Engineer: A phenylalanine stands out on a helix of our target, Selenoprotein W. The binder is a nanobody, numbered sequentially along its chain rather than by an antibody scheme.

Target: MALPVRVVYCRDLSPCFQYLQLKKKLEDEFPGRLDICGEGTPQATGFFEVMVAGKLIHSKKKGDGYVDTESKFLKLVAAIKAALAQG

Starting nanobody: QVQLVESGGGLVQAGDSLRLACAASGITDSGYVIGWFRQAPGKEREYIARIDMRDGRTYYADSVKGRYTISRDNAKNTAYLQMNSLKPEDTANYYCAAAVRLFSGPRDSDYLYWGQGTQVTVSS

A model of the two together, with the target as the first chain:
């Protein structure tokens, strides 16, 4: 059973490229293990929210920005590894 | 939607220079990297160079160091590959590709979007 990863982003600007690149990198890191779902909002809210198995791991609303540094990416990878180990 | 269009390929003589362009559309900020790759017939795709479109930092494969120069024009969202002292072994289909800055690198798997390619043929 693939682990759910949900990304909520604003559709109208750069978030689409950020989402699609993150998705590709996570799929490469965890081939066949993840069910990554993206949701674009109709408004230019600037959201970029990443949930792993229902738990909010990264939130641009709370000041995390995009997943644009290695440390942010590694935190997300660690959360995914932990969730995979639990299931 | 992101699109990359290569131009500037053609047939040239050994020793000539060519300048390729990679025009990017659908990207609204400079937080990305353009990479150049080439593929000769019957060979695997080979990394050439990349440029960070935000800060202009460049990286080159050893195989082209000293002969190729990568540059950018942010007003046009375009990266350029200047190829000097061309040799017949530079004959290939040349592709540009785009990645976000964090995930960029020398591997084709680092890049999400790809152009269709422009042919460069260097006759002896």
């Amino acid at each position: 059973m693939a682990l759910p990863v949900r990304v909520v982003y604003c559709r109208d600007l750069s978030p689409c490229f950020q989402y699609l690149q993150l998705k590709k990198k996570l799929e490469d890191e965890f081939p066949g293990r993840l069910d990554i779902c993206g949701e674009g909002t109709p408004q230019a809210t600037g959201f970029f929210e990443v949930m792993v198995a229902g738990k909010l791991i990264h939130s641009k609303k709370k000041g995390d920005g995009y997943v644009d540094t290695e440390s942010k990416f590694l935190k997300l990878v660690a959360a995914i590894k932990a969730a995979l180990a639990q299931g | 939607q992101v699109q990359l269009v290569e131009s500037g390929g053609g047939l040239v003589q050994a020793g000539d220079s060519l300048r390729l362009a990679c025009a990017a559309s659908g990207i609204t900020d400079s937080g990305y990297v353009i990479g150049w790759f080439r593929q000769a017939p019957g060979k695997e795709r080979e990394y050439i160079a990349r440029i960070d479109m935000r800060d202009g930092r460049t990286y080159y494969a050893d195989s082209v160091k000293g002969r190729y120069t990568i540059s950018r024009d942010n007003a046009k969202n375009t990266a350029y590959l200047q190829m000097n002292s061309l040799k017949p072994e530079d004959t290939a289909n040349y592709y540009c590709a785009a990645a976000v800055r964090l995930f960029s690198g020398p591997r084709d798997s680092d890049y999400l979007y790809w152009g269709q390619g422009t042919q460069v043929t260097v006759s002896s």

What surrounds that ring?

Analyst: Every structure and outcome here comes from computation, with nothing measured in an assay. The ring is target Phe17, contacted by binder Ile27 and Tyr32 from CDR1 and by Val100, Leu112 and Tyr113 from CDR3. Along the helix, binder Phe103 rests against target Gln21, Leu22 and Lys25, and also reaches Phe73. Binder Leu102 covers target Asp68, Thr69 and Glu70.

Engineer: With that as the baseline, do the binder mutations Ala98Ser and Val100Ile make it better or worse?

Analyst: Neither; it is predicted to stay comparable. Polar Ser98 only grazes target Phe17 and Gln21, as alanine does, and Ile100 keeps valine's contacts. Binder Asp29 gains a hydrogen bond to target Gln18, while binder Tyr32 leaves Phe17. The baseline stands.

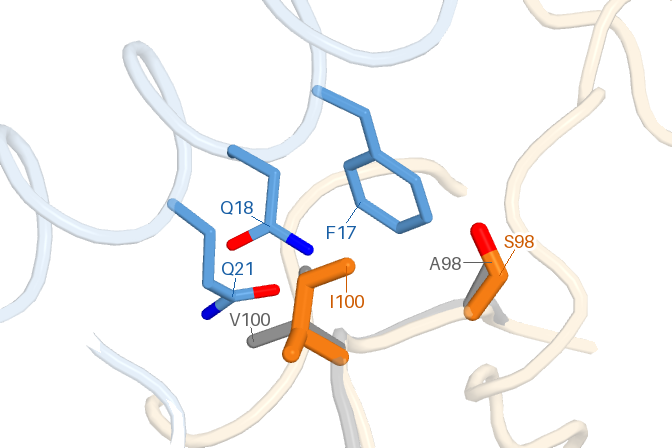
Val100Ile and Ala98Ser near target Phe17, Gln18 and Gln21, with old side chains gray, new ones orange and target residues blue. Only one of the repeated predictions is pictured each time, with dashes for its possible hydrogen bonds; a bond that most other predictions lack is treated as absent in the text.

Engineer: Do Val100Phe and Leu102Phe improve or worsen binding?

Analyst: They worsen predicted binding, and no reliable pose emerges. Val100 sits against target Phe17, Gln18 and Gln21, and Leu102 against Asp68 through Glu70. A rigid ring may crowd either spot, but the pair doesn't show which.

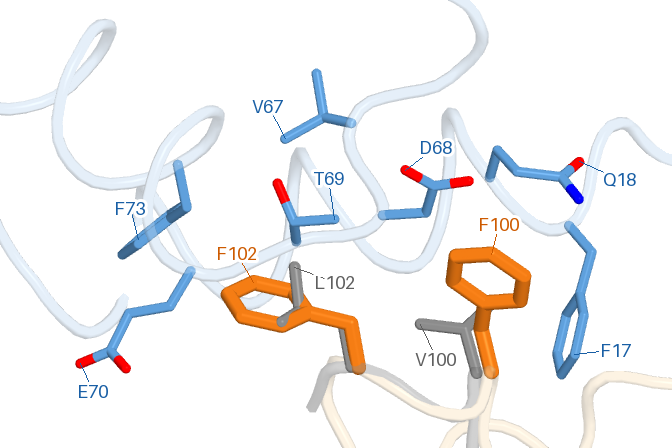
Leu102Phe and Val100Phe with target Phe17, Gln18, Val67 through Glu70, and Phe73.

Engineer: I need at least the baseline's performance. Does Asp29Leu with Leu102Ala clear that bar?

Analyst: Yes, it roughly matches it in the prediction, though it isn't adopted. Asp29 only brushes target Ser14, and leucine finds no steady partner. Ala102 loses target Glu70 but keeps Asp68 and Thr69, while binder Val100 picks up Asp68. A large side chain at 102 may be dispensable.

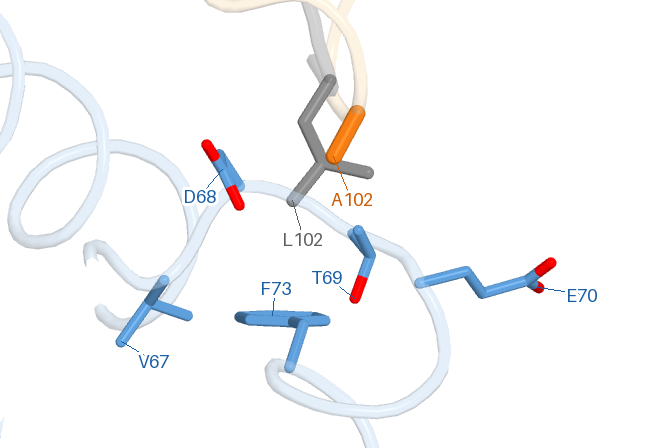
Leu102Ala beside target Val67 through Glu70 and Phe73.

Engineer: Does Val100Ile alone make a better or a worse binder?

Analyst: A better one, as modelled, and it becomes the baseline. Like valine, isoleucine contacts target Phe17, Gln18 and Gln21, with a backbone hydrogen bond to Gln21. Its extra carbon probably fills the space more snugly. That suggests Ala98Ser offsets the benefit in the first trial.

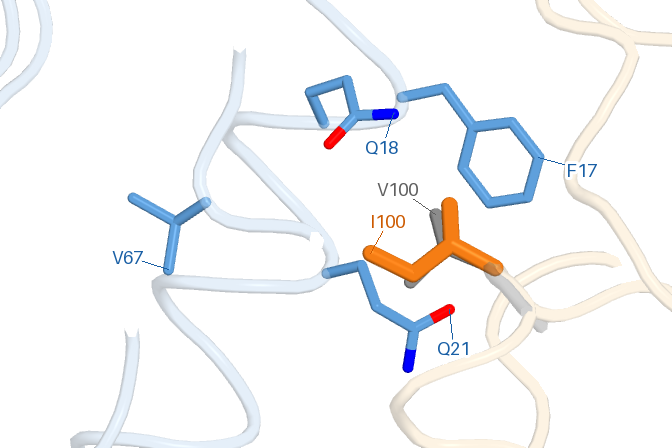
Val100Ile among target Phe17, Gln18, Gln21 and Val67.

Engineer: Does Ser109Tyr improve or worsen binding?

Analyst: It worsens computed binding. Serine makes only glancing contact with target Lys24, and the tyrosine variant has no dependable pose. The ring may lack room in this baseline, but the contacts can't establish that.

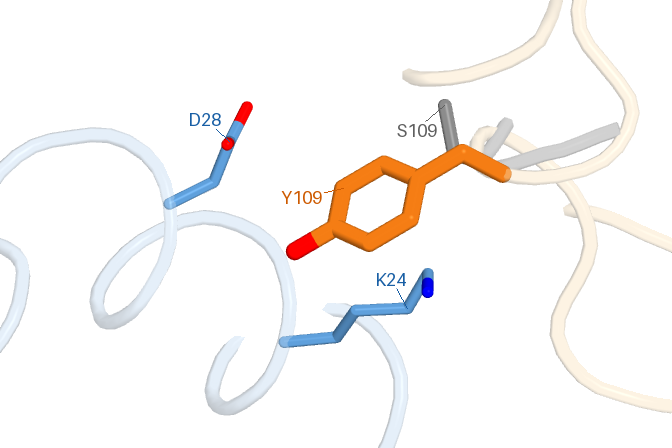
Ser109Tyr near target Lys24 and Asp28.

Engineer: Is Thr28Trp with Ala98Leu at least as good as the baseline?

Analyst: No, it is predicted to fall far short. Binder Thr28 skims target Ser14, and Ala98 skims Phe17 and Gln21. Both replacements add considerable hydrophobic bulk, and the pose becomes uncertain. Light contact evidently needn't mean spare room, though either mutation could be responsible.

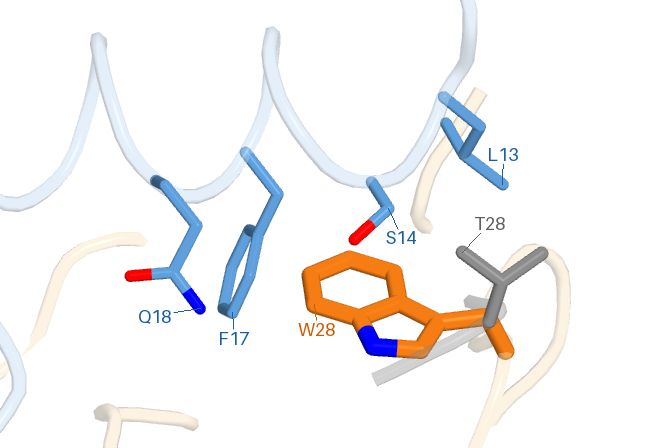
Thr28Trp near target Leu13, Ser14, Phe17 and Gln18.

Engineer: Would Ile100His and Leu102Glu give a better or a worse binder?

Analyst: A far worse one in the prediction, with no trustworthy pose. Histidine puts a polar ring where isoleucine meets target Phe17. Glutamate brings negative charge to where leucine meets the acidic target residues Asp68 and Glu70. Poor packing and repulsion are both plausible.

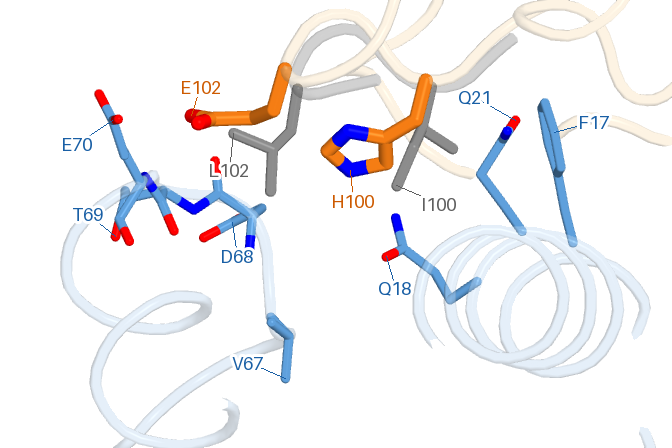
Ile100His and Leu102Glu, laid onto the earlier design's pose, with target Phe17, Gln18, Gln21 and Val67 through Glu70.

Engineer: Do Ala99Ile and Leu112Met help or hurt binding?

Analyst: They are predicted to hurt it greatly, leaving the pose unresolved. Ala99 hardly reaches target Phe17 and Gln21, whereas Leu112 lies against Phe17, Leu20, Gln21 and Lys24. Isoleucine might crowd the base of CDR3, or flexible methionine might fit the helix less well.

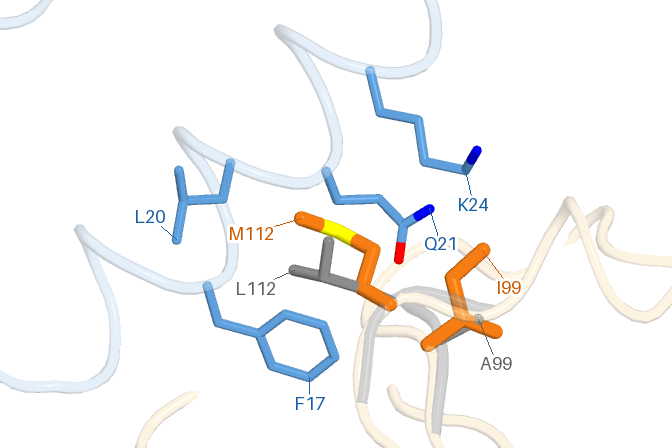
Leu112Met and Ala99Ile, laid onto the earlier design's pose, with target Phe17, Leu20, Gln21 and Lys24.

Engineer: Does Ile100Leu with Leu112Ile at least match the baseline?

Analyst: Yes, it is predicted to surpass it by a wide margin, and both mutations carry forward. Each residue keeps its target partners, and binder Phe103 actually loses target Leu22, so the contacts don't explain the gain. Both swaps shift a branch point without changing size, which may refine the fit around Phe17 and Gln21.

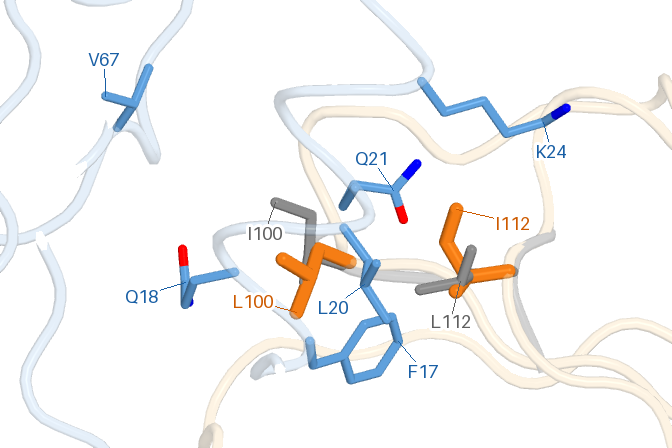
Leu112Ile and Ile100Leu with target Phe17, Gln18, Leu20, Gln21, Lys24 and Val67.

Engineer: Do Leu102Tyr and Tyr113His make the binder better or worse?

Analyst: Worse, as computed. Tyr102 keeps leucine's contacts and adds target Phe73, but binder Phe103 gives up Phe73 and regains Leu22, so the two rings may compete. His113 still meets target Phe17, with a smaller, more polar ring than tyrosine's. Either change could carry the cost.

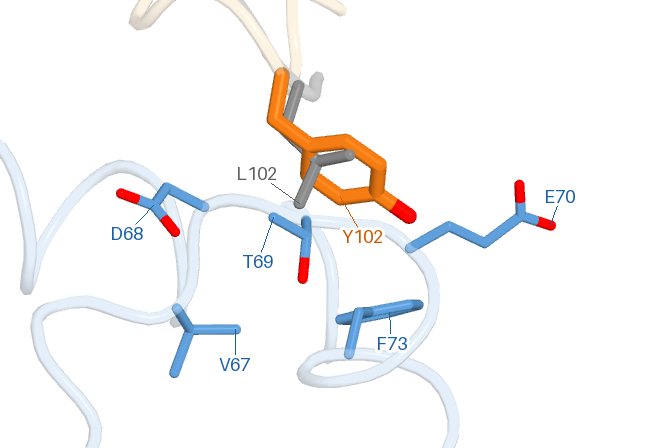
Leu102Tyr beside target Val67 through Glu70 and Phe73.

Engineer: Does Ala98Val improve or worsen binding?

Analyst: Neither; it looks neutral in the prediction, so alanine stays. Valine turns a marginal contact with target Phe17 into real packing, but binder Asp110 comes close to target Asp28. Repulsion between those acids may cancel the benefit.

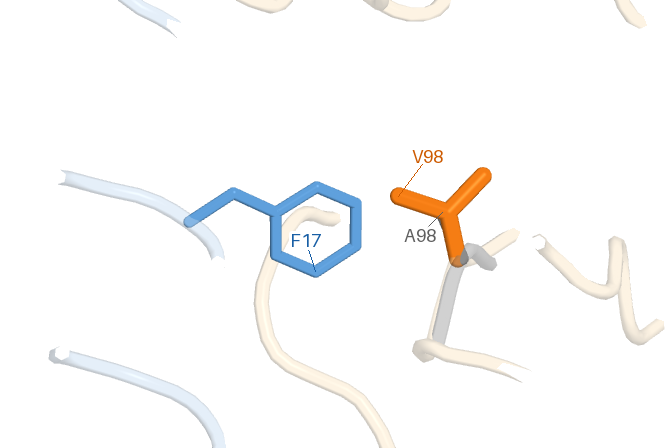
Ala98Val next to target Phe17.

Engineer: Does Ser109Tyr with Ile112Val hold up against the baseline?

Analyst: Yes, it is predicted to surpass it, and it becomes the baseline. Where serine only brushes target Lys24 and Asp28, Tyr109 lies against both and hydrogen-bonds with Lys24, involving the backbone of each residue. Val112 releases Lys24 but keeps Phe17, Leu20 and Gln21. Binder Arg107 gains a salt bridge to target Asp28, and binder Tyr113 reaches Leu20.

Ser109Tyr alone fares worse in the earlier baseline, so the smaller Val112 may make room for the ring. Position 100 also differs between those trials, which leaves this an inference.

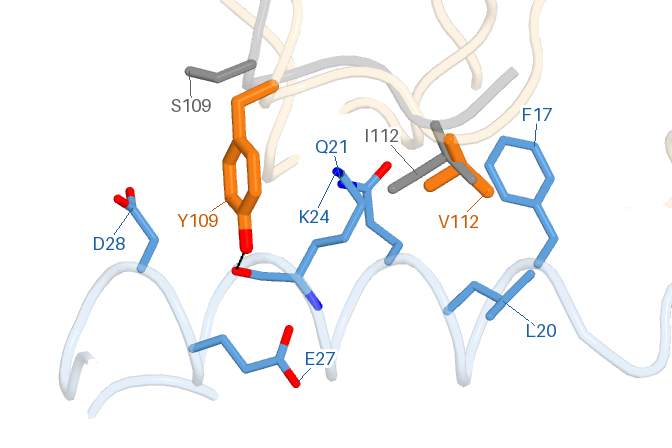
Ile112Val and Ser109Tyr with target Phe17, Leu20, Gln21, Lys24, Glu27 and Asp28.

Engineer: Is Tyr113Leu a better or a worse binder?

Analyst: Far worse, as modelled. Leucine keeps target Phe17 but loses Leu20. Binder Arg107 loses its salt bridge, and Tyr109 its bond to the target's Lys24 backbone. New contacts, including binder Asp110 with target Lys25 and Tyr109 with Asp28, don't compensate. Tyrosine's broad ring probably helps seat CDR3 on the helix.

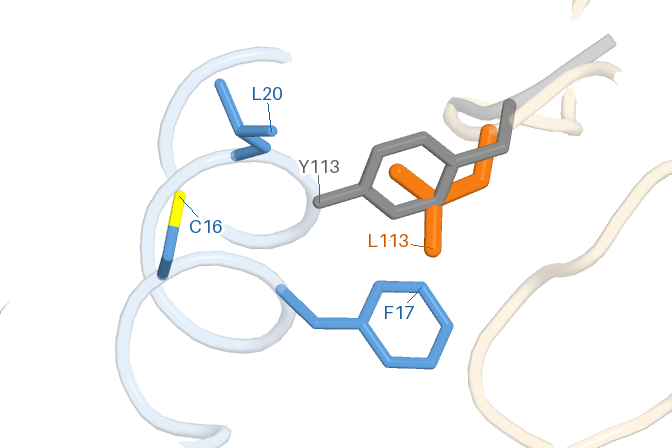
Tyr113Leu beside target Cys16, Phe17 and Leu20.

Engineer: Do Thr28Val and Arg107Ala strengthen or weaken binding?

Analyst: They weaken predicted binding greatly. Binder Thr28 only grazes target Leu13 and Ser14, and valine has no steady contact. Ala107 cannot bridge to target Asp28, binder Asp110 ends up near that acid, and Tyr109 loses its packing on Lys24 and Asp28. Losing the positive charge seems the likelier cause, though it isn't isolated.

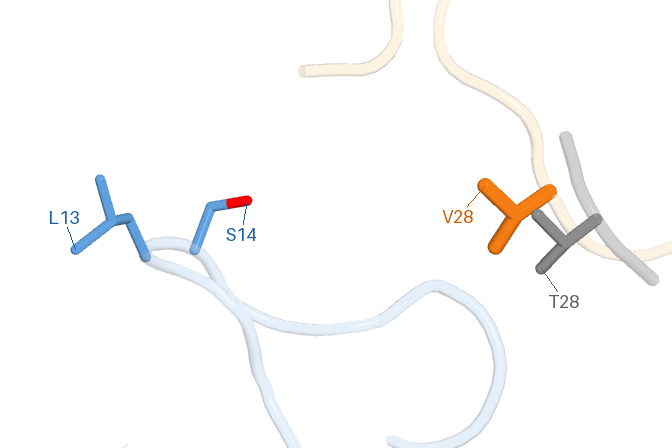
Thr28Val near target Leu13 and Ser14.

Engineer: Does Tyr109Glu with Tyr113Phe reach the baseline's level?

Analyst: No, it falls short in the prediction. Phe113 preserves the contacts with target Phe17 and Leu20. Glu109 scarcely reaches target Lys24, despite their opposite charges, and loses tyrosine's hydrogen bonds and packing. That points toward position 109, without ruling out a role for Tyr113's hydroxyl.

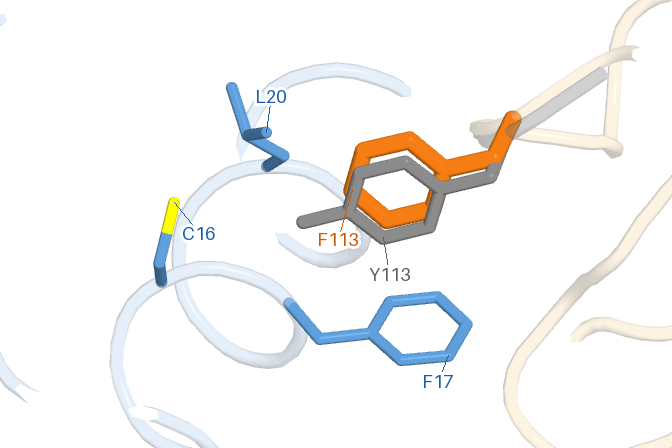
Tyr113Phe beside target Cys16, Phe17 and Leu20.

Engineer: Does Gly26Ala make a better or a worse binder?

Analyst: Neither; it is computed to be comparable, and glycine stays. Both residues just skim target Leu13. Binder Ser30 replaces Asp29 in hydrogen-bonding to target Gln18, and binder Tyr32 returns to Phe17, suggesting that CDR1 has several similarly useful arrangements.

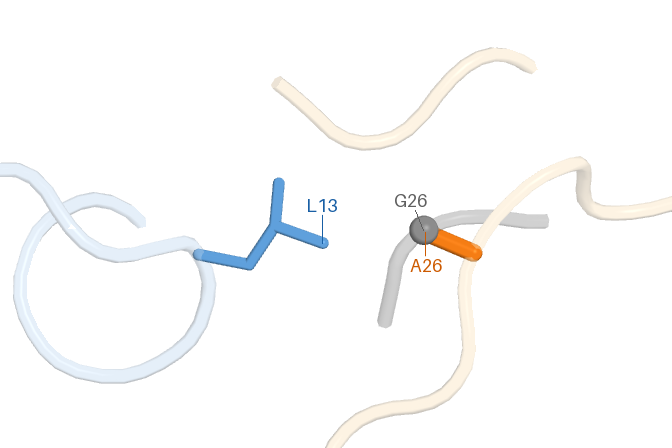
Gly26Ala near target Leu13.

Engineer: Do Leu100Phe and Val112Leu improve or worsen binding?

Analyst: They worsen it sharply in the prediction, with no credible pose. Both enlarge residues that sit against target Phe17 and Gln21. Phenylalanine at 100 again appears in a poorer variant, and Leu112 again accompanies Tyr109 in one, so crowding at either position is plausible.

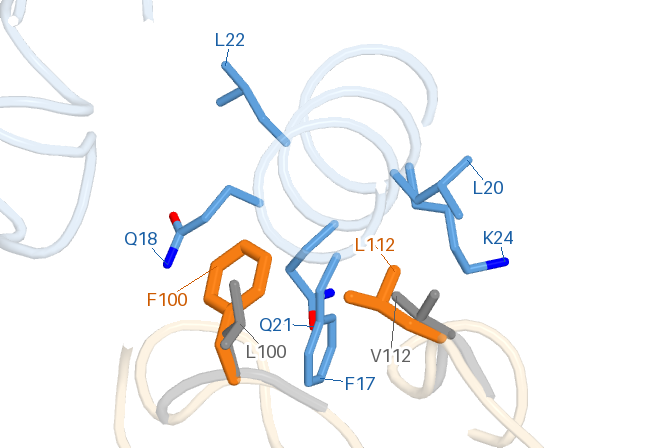
Leu100Phe and Val112Leu, laid onto the earlier design's pose, with target Phe17, Gln18, Leu20, Gln21, Leu22 and Lys24.

Engineer: Which design comes out best overall?

Analyst: The one carrying Val100Leu, Ser109Tyr and Leu112Val. It is predicted to be far better than the start, with moderate confidence in the modelled interface.

Final nanobody: QVQLVESGGGLVQAGDSLRLACAASGITDSGYVIGWFRQAPGKEREYIARIDMRDGRTYYADSVKGRYTISRDNAKNTAYLQMNSLKPEDTANYYCAAALRLFSGPRDYDYVYWGQGTQVTVSS

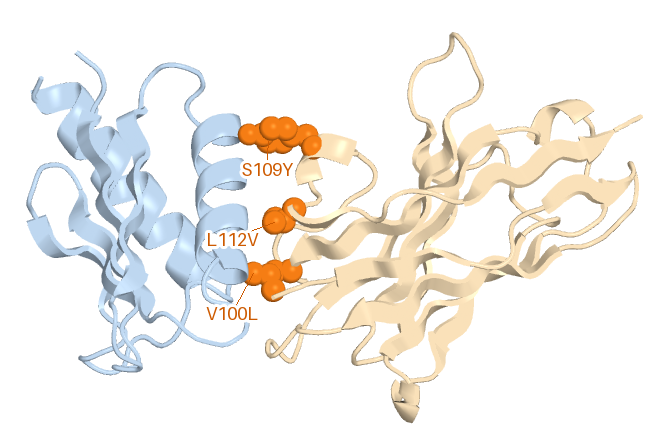
The whole final complex, with the target pale blue, the binder pale orange and side chains that differ from the start as orange spheres.

Engineer: What does this target want from a binder?

Analyst: The predictions favor a close hydrophobic fit around target Phe17, Leu20 and Gln21: leucine at binder position 100, a compact branched residue at 112 and an aromatic ring at 113, preferably tyrosine. The backbones of binder residues 100 and 110 hydrogen-bond to Gln21. Farther along, they favor binder Tyr109, paired with Val112, against target Lys24 and Asp28, and positive Arg107 opposite Asp28.

Binder Ile27 meets target Phe17, and Phe103 meets Gln21, Lys25 and Phe73, though neither is varied here. Binder Leu102 covers Asp68 through Glu70, where alanine also seems tolerable.

The clearest things to avoid are leucine at 113 and, apparently, Tyr109 beside Leu112. Paired mutations also caution against rings at 100 or 102, acids at 102 or 109, losing Arg107, and substantial bulk at binder positions 28, 98 or 99.